# Design review: a minibinder for a STAS/SEC14 domain-containing protein

The target is a STAS/SEC14 domain-containing protein from Streptomycetaceae, possibly a single domain of it. Its site combines a helix bearing acidic residues, proline-rich loops and hydrophobic side chains on neighbouring strands.

Target sequence: MTTELDRDDFGRITHDPATGRLELEWFESTANMTDQDFRRSLDRLAELAEEHRPRHVVIDVTLFGFAPGPDTAHWREETIIPRYNDAGIEKFGFVMPPGSPPSGEPVPEPGADFPTGWFASRAALEAWLKQP

Starting binder, 88 residues in three helices: MTKEEKRELYRFLIFILQILVFIYLAMRRKARKEEERRSEEERRRRRERIRRLKYIIYELMWKIIQEFPDDDPEEGQKVINLFLLFIF

A model of the two together, with the target as the first chain:
């Protein structure tokens, strides 16, 4: 049973313990987001990943409208990715807006112990998550 | 510089940016395929060069978004879509 663990103006985080999935869905309001808001949201996702230890994390970016600054991008790689590793995440997937450029097969990001994939549809993401 | 000339410059910069992202993705794909054939130190240096290129491209994308005119949302969306490949 999927449960909403958190919600704010910019997104919601849901958890399905049966599949071991934690999902962040960003809202259209992210067009008005700041770097501080973005950092707070990713801190919250990491906290919930540490608490619930999901096998899979999904982020739905189909409506995401914010471009984090370069310092925030560095912060994410240096601070958030290690927390995802410690939480034991096995797969990390993004649901992309229609028309997004192809990204290739999932591979680990720098510093990540888990592969990350970008998918043009939720169906493609689901197929990947079911693979052993 | 006129408004139209500035808009033409931004479209040219977005075109160059798309080429740079294509090169970055190709380099990353090639590095993944070659990792088993190189020493650990060579693999580390290659990954670091690719990481540096990633952040150079990221900074350019970010600057374009900050300066892009509001009345051309189609071009702005192209840059946002490229950002999503750099992980949010």
């Amino acid at each position: 049973m999927t449960t909403e663990l958190d919600r704010d103006d910019f997104g919601r985080i849901t958890h399905d313990p049966a599949t071991g999935r934690l999902e962040l869905e960003w809202f259209e309001s992210t067009a008005n987001m700041t770097d501080q808001d973005f950092r707070r949201s990713l801190d919250r996702l990491a906290e919930l990943a540490e608490e619930h230890r999901p096998r899979h994390v999904v982020i739905d970016v189909t409506l995401f409208g914010f471009a984090p600054g370069p310092d925030t991008a560095h912060w994410r790689e240096e601070t958030i990715i290690p927390r995802y590793n410690d939480a034991g995440i096995e797969k990390f997937g993004f649901v992309m807006p229609p028309g997004s450029p192809p990204s290739g097969e999932p591979v680990p990001e720098p510093g990540a112990d888990f592969p990350t994939g970008w998918f043009a549809s939720r169906a493609a993401l689901e197929a990947w998550l079911k693979q052993p | 510089m006129t408004k139209e000339e500035k808009r033409e410059l931004y479209r040219f910069l977005i075109f160059i940016l798309q080429i740079l992202v294509f090169i970055y993705l190709a380099m990353r794909r090639k590095a993944r395929k070659e990792e088993e054939r190189r020493s650990e130190e060579e693999r580390r240096r290659r990954r670091e060069r690719i990481r540096r290129l990633k952040y150079i491209i990221y900074e350019l994308m970010w600057k374009i978004i900050q300066e892009f005119p509001d009345d051309d949302p189609e071009e702005g969306q192209k840059v946002i879509n490229l950002f999503l490949l750099f992980i949010f």

Initially, binder helix 2 lies along the target from Ala67 to Glu77, helix 3 meets target Val61, Met96 and Pro97, and the binder's terminal Phe88 rests against target Phe38, Phe64 and Pro68. All structures and binding outcomes here are computed, and none has been checked by experiment. Each variant mutates the baseline, the best binder so far.

## 1. Leucine 25 to isoleucine

Under this mutation, predicted affinity holds steady. In helix 1, a glancing contact with target Pro102 gives way to packing on Ser103. The similar side chain offers no clear advantage, and leucine stays.

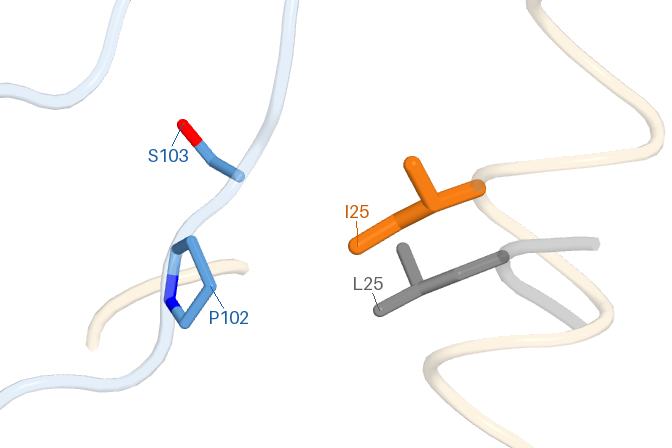
Leucine 25 to isoleucine near target Pro102 and Ser103, with the old side chain gray, the new one orange and target residues blue. The close-ups each come from a single predicted structure, whose polar contacts are dashed; the discussion ignores those that don't recur across predictions.

## 2. Tyrosine 55 to leucine, asparagine 81 to tryptophan

This pair is predicted to leave binding unchanged. Binder Leu55 still meets target Ala73, His74 and Glu77, but Glu77 loses both its hydrogen bond from this position and its salt bridge with binder Arg51. In helix 3, Trp81 adds packing along target Gly99 to Pro101 and a hydrogen bond to Ser100. Gains and losses may cancel; neither mutation is kept.

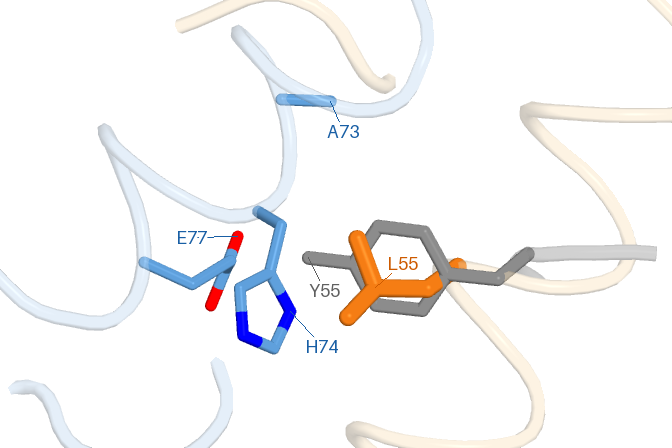
Tyrosine 55 to leucine beside target Ala73, His74 and Glu77.

## 3. Arginine 32 to tyrosine, isoleucine 87 to alanine

Carrying both mutations, the binder is predicted to bind far better than the baseline. Its Tyr32 extends helix 1 packing from target Val107 to Pro108. In the tail, Ala87 makes a backbone hydrogen bond to target Arg76, which isoleucine only grazes. A ring suits a proline surface, and a smaller side chain may let the tail settle, but the contributions cannot be separated. Both are carried forward.

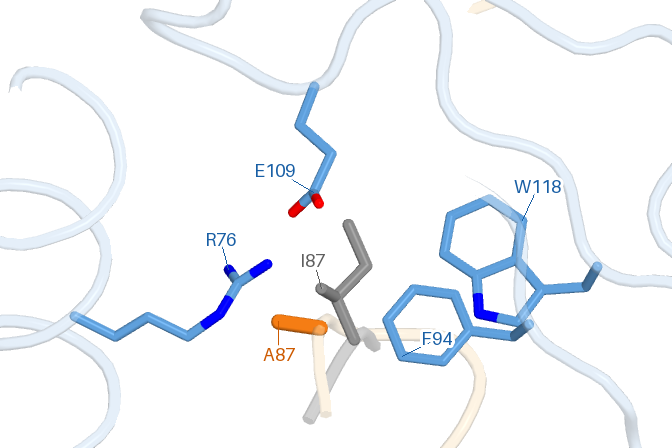
Isoleucine 87 to alanine among target Arg76, Phe94, Glu109 and Trp118.

## 4. Leucine 85 to tyrosine

This variant is modelled as binding more tightly than the baseline. The helix 3 tyrosine preserves leucine's packing on target Met96 and Trp118, reaches Ser103 and hydrogen-bonds to the Pro101 backbone. Binder Phe22 also gains contact with target Pro101 and Ser103. A ring with a polar tip appears to suit this hydrophobic patch bordered by loop backbone. Tyr85 joins the baseline.

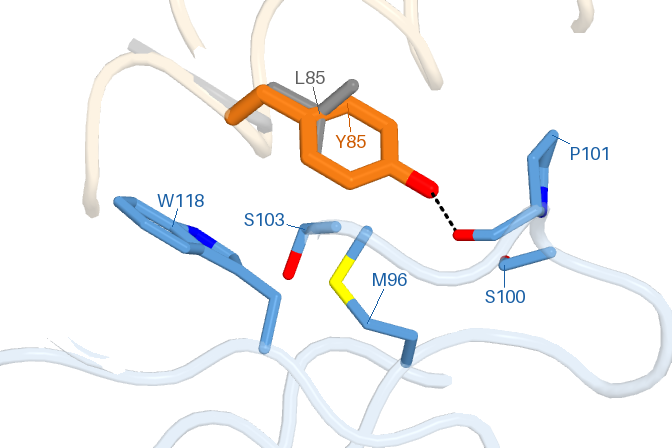
Leucine 85 to tyrosine with target Met96, Pro101, Ser103 and Trp118.

## 5. Tyrosine 58 to aspartate, alanine 87 to proline

The predicted consequence of these mutations is a large loss of binding. In helix 2, Tyr58 covers target Pro68, Pro70 and Ala73 and hydrogen-bonds to the Pro68 backbone; aspartate merely brushes Ala73. Binder Pro87 retains the bond to target Arg76 and adds packing, so the missing ring is the likelier cause. Both are dropped.

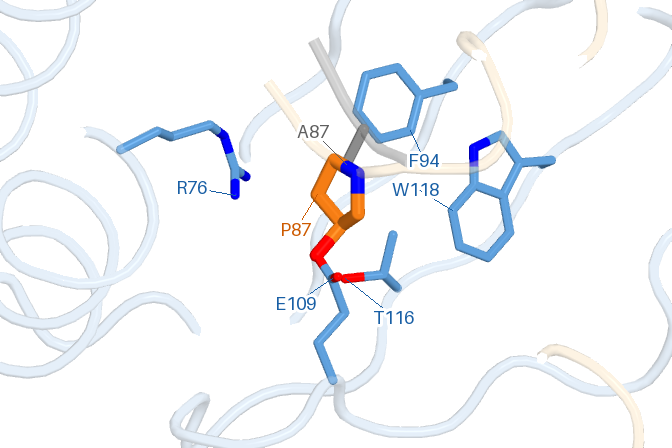
Alanine 87 to proline near target Arg76, Phe94, Glu109 and Trp118.

## 6. Arginine 29 to glutamine, tyrosine 58 to tryptophan, tryptophan 62 to tyrosine

Should these mutations be adopted, the target is expected to be held more weakly. Binder Gln29 loses target Val107 and shifts its hydrogen bond from the Ser103 backbone to that of Glu105. Binder Trp58 reproduces tyrosine's contacts, while Tyr62 gives up target Ala67. Small losses may accumulate, and the baseline stands.

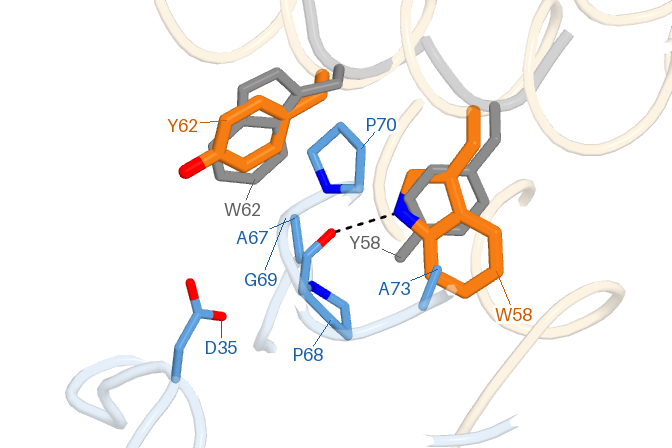
Tyrosine 58 to tryptophan and tryptophan 62 to tyrosine along target Ala67 to Pro70 and Ala73.

## 7. Arginine 51 to lysine, tyrosine 85 to arginine

Under this pair, computed affinity falls sharply. Binder Lys51 keeps the salt bridge to target Glu77 but loses the one to Glu78. Binder Arg85 still bonds to the target Pro101 backbone yet leaves Met96, suggesting that hydrogen bonding cannot replace the ring's packing. Neither is retained.

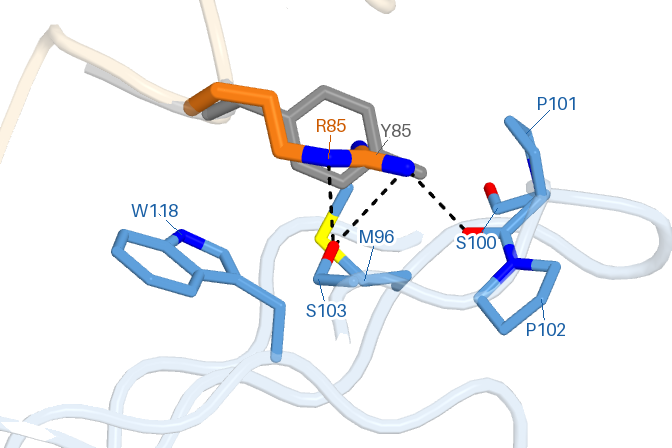
Tyrosine 85 to arginine beside target Met96, Pro101, Ser103 and Trp118.

## 8. Isoleucine 80 to leucine, tyrosine 85 to alanine

These mutations are predicted to weaken binding. Binder position 80 touches target Gly65 either way, whereas Ala85 loses the hydrogen bond and scarcely reaches target Met96, Pro101, Ser103 and Trp118. That truncation probably explains the result, and the variant is set aside.

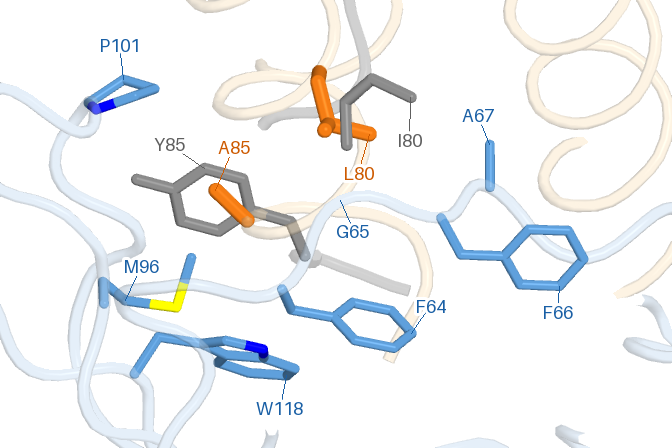
Tyrosine 85 to alanine and isoleucine 80 to leucine with target Gly65, Met96, Pro101 and Trp118.

## 9. Isoleucine 65 to leucine

With this mutation, the binder is expected to bind like the baseline. Its Ile65 has no persistent target contact and leucine only skims target Ala67, suggesting a peripheral position on helix 2. Isoleucine remains.

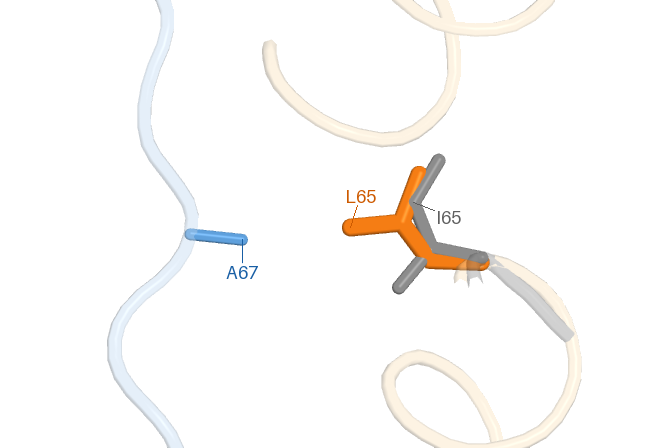
Isoleucine 65 to leucine near target Ala67.

## 10. Arginine 29 to phenylalanine, lysine 33 to arginine

This helix 1 variant is predicted to bind less tightly. Binder Arg29 hydrogen-bonds to the target Ser103 backbone and lies along Gly104, Glu105 and Val107; phenylalanine keeps only Val107. Binder Arg33, though still positive, loses lysine's salt bridge to target Glu105. Either polar loss could matter, and both mutations are discarded.

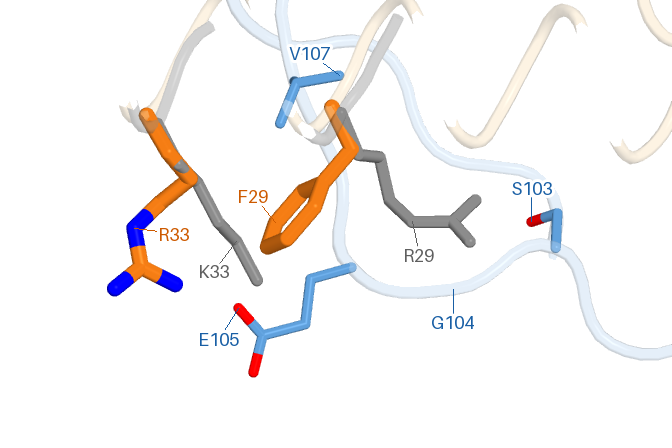
Arginine 29 to phenylalanine and lysine 33 to arginine by target Ser103, Gly104, Glu105 and Val107.

## 11. Asparagine 81 to histidine, tyrosine 85 to glutamate

For complex formation, the computed effect of this pair is a large loss. Binder His81 gains packing on target Pro97, but Glu85 loses the bond to target Pro101 and hardly meets Met96 or Trp118. A carboxylate cannot donate that hydrogen bond and probably suits the nonpolar patch poorly. The baseline is unchanged.

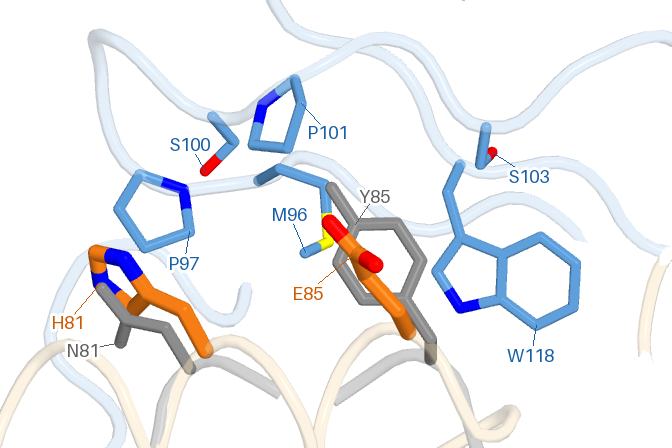
Tyrosine 85 to glutamate and asparagine 81 to histidine with target Met96, Pro97, Pro101 and Trp118.

## 12. Tyrosine 55 to threonine, tyrosine 85 to glutamate

With both adopted, the predicted hold on the target is far weaker. Binder Thr55 forfeits tyrosine's packing and hydrogen bonds along the target helix at Ala73, His74 and Glu77. Binder Glu85 contacts target Met96 and Pro101 but loses Trp118, Ser103 and the hydrogen bond. Both positions plausibly contribute, and both tyrosines stay.

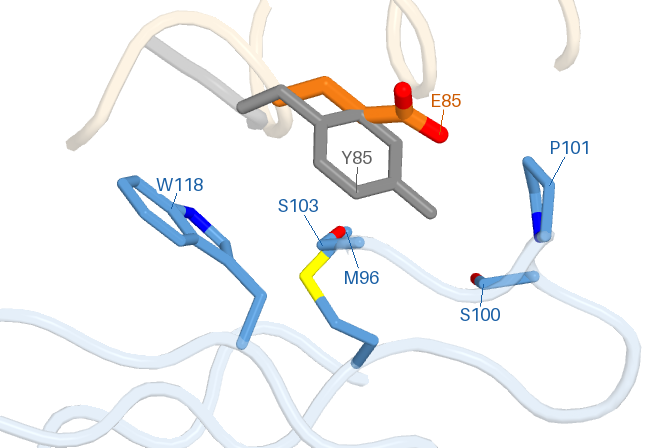
Tyrosine 85 to glutamate near target Met96, Pro101, Ser103 and Trp118.

## 13. Tyrosine 55 to leucine, tryptophan 62 to valine, phenylalanine 88 to tryptophan

Under these mutations, modelled affinity drops steeply. Binder Leu55 now only grazes target His74, and Val62 loses tryptophan's whole footprint on target Ala67 to Pro70. Binder Trp88 adds target Ala73 and Arg76 to its contacts, apparently too little to offset the losses on helix 2. None is kept.

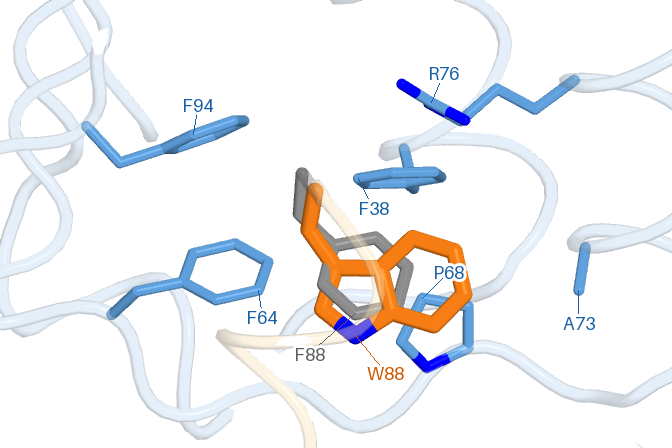
Phenylalanine 88 to tryptophan among target Phe38, Phe64, Pro68, Ala73 and Arg76.

## 14. Arginine 28 to methionine, glutamate 35 to arginine, phenylalanine 88 to methionine

Together these mutations are predicted to strengthen binding. Binder Met28 trades packing on target Trp118 for light contacts there and along Val107 to Pro110. Binder position 35 has no lasting contact before or after. Like phenylalanine, binder Met88 sits against target Phe38, Phe64 and Pro68 with a backbone hydrogen bond to Trp26. The contacts do not explain the gain. All three enter the baseline.

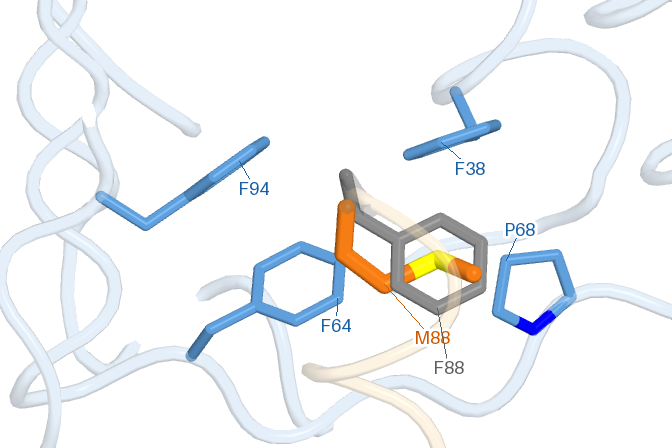
Phenylalanine 88 to methionine with target Phe38, Phe64, Pro68 and Phe94.

## 15. Tryptophan 62 to methionine, tyrosine 85 to glutamine

Carrying this pair, the binder is expected to bind far worse. Its Met62 loses target Ala67. Its Gln85 preserves the bond to the target Pro101 backbone but none of the packing on Met96, Ser103 and Trp118, again suggesting that the bond alone is insufficient. Both aromatics remain.

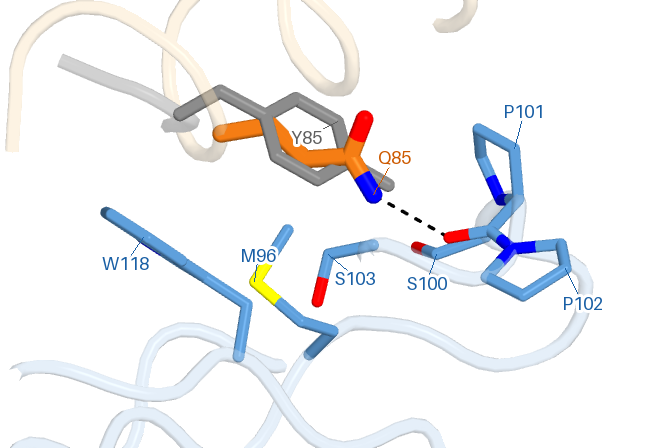
Tyrosine 85 to glutamine beside target Met96, Pro101, Ser103 and Trp118.

## 16. Arginine 29 to glutamate, leucine 84 to proline

This variant is computed to bind about as tightly as the baseline. Binder Glu29 retains its packing but loses the bond to target Ser103 and brings like charge near Glu105. Binder Pro84 keeps target Val61, Met96 and the backbone bond to Trp118, shedding Phe64 and Pro97. New packing by binder Gln18 and Met28 may compensate. Neither mutation is adopted.

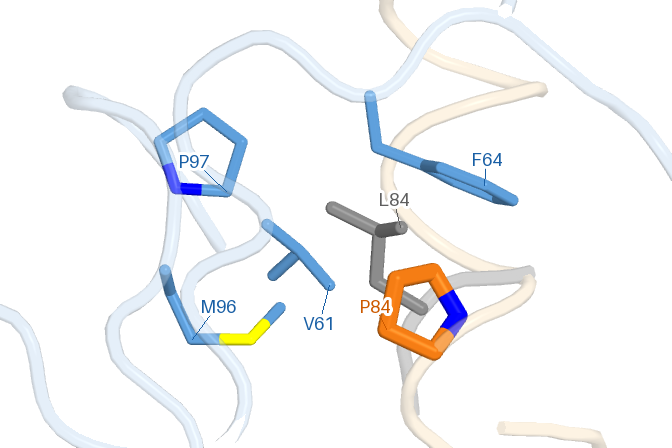
Leucine 84 to proline near target Val61, Phe64, Met96 and Pro97.

## 17. Arginine 51 to lysine

This mutation makes no appreciable difference to predicted binding. Either side chain forms a salt bridge with target Glu77 and touches Pro110. Although the baseline has since changed, this points to binder Arg85 as the main liability in variant 7. Arginine stays at position 51.

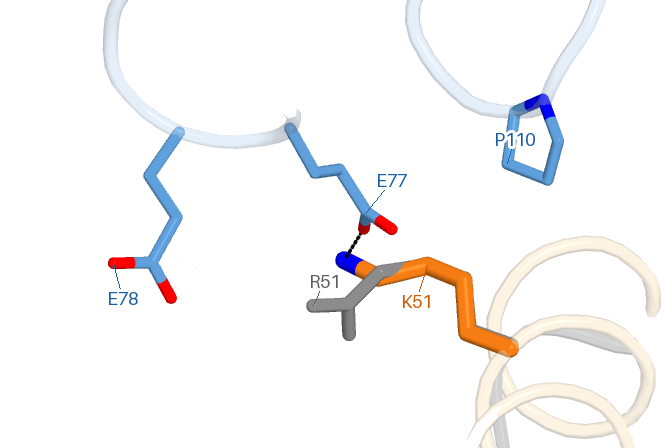
Arginine 51 to lysine with target Glu77, Glu78 and Pro110.

## 18. Tyrosine 58 to alanine

Should this mutation be made, the target is predicted to be held more weakly. Alanine loses the packing on target Pro68, Pro70 and Ala73 and the bond to the Pro68 backbone. Tested alone, it supports a contribution from binder Tyr58, which is retained.

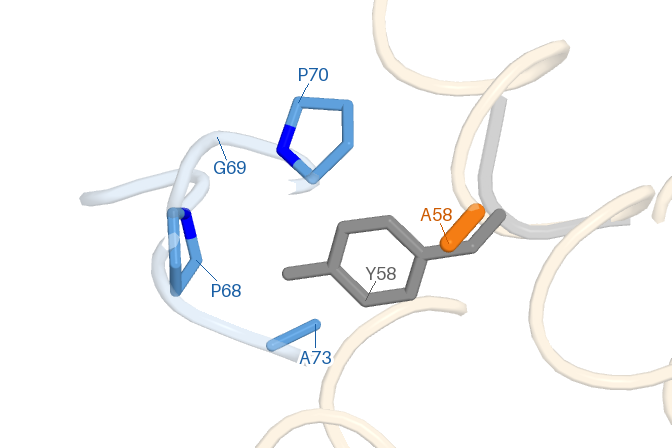
Tyrosine 58 to alanine beside target Pro68, Gly69, Pro70 and Ala73.

## The resulting design

Variant 14 is the best overall and is predicted to bind far better than the start, with a confidently modelled interface. It carries Met28, Tyr32, Arg35, Tyr85, Ala87 and Met88.

Final sequence: MTKEEKRELYRFLIFILQILVFIYLAMMRKAYKERERRSEEERRRRRERIRRLKYIIYELMWKIIQEFPDDDPEEGQKVINLFLYFAM

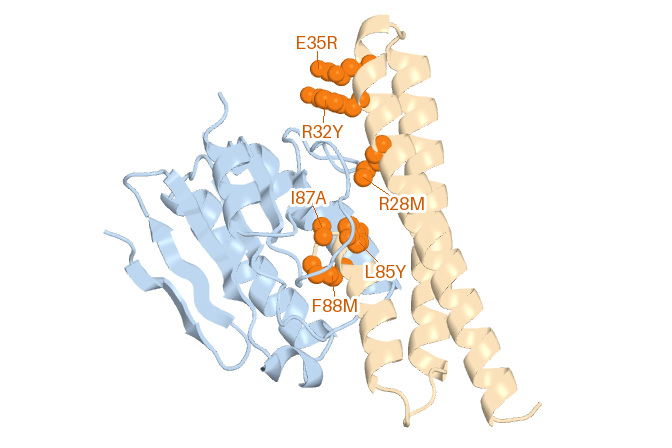
The final complex, with the target pale blue, the binder pale orange and side chains that differ from the start as orange spheres.

## What the target wants from a binder

The predictions favor tyrosines at binder positions 58 and 85, each combining ring packing with a hydrogen bond to target backbone, at Pro68 and Pro101 respectively. Combined mutations also support, less directly, binder Trp62 across target Ala67 to Pro70 and binder Tyr55 beside target Glu77, where arginine or lysine at binder position 51 serves equally well.

On binder helix 1, Tyr32 against target Val107 and Pro108 is favored jointly with a small Ala87 in the tail. Hydrophobic binder residues Leu84 and Met88 cover the target surface from Met96 and Val61 to Phe64 and Phe38.

The predictions argue against shrinking binder Tyr58 or Trp62, or removing the polar contacts of Arg29 and Lys33 together. Above all, they favor keeping Tyr85: every variant with a charged, amide or small side chain there fares worse, though each also carries another mutation.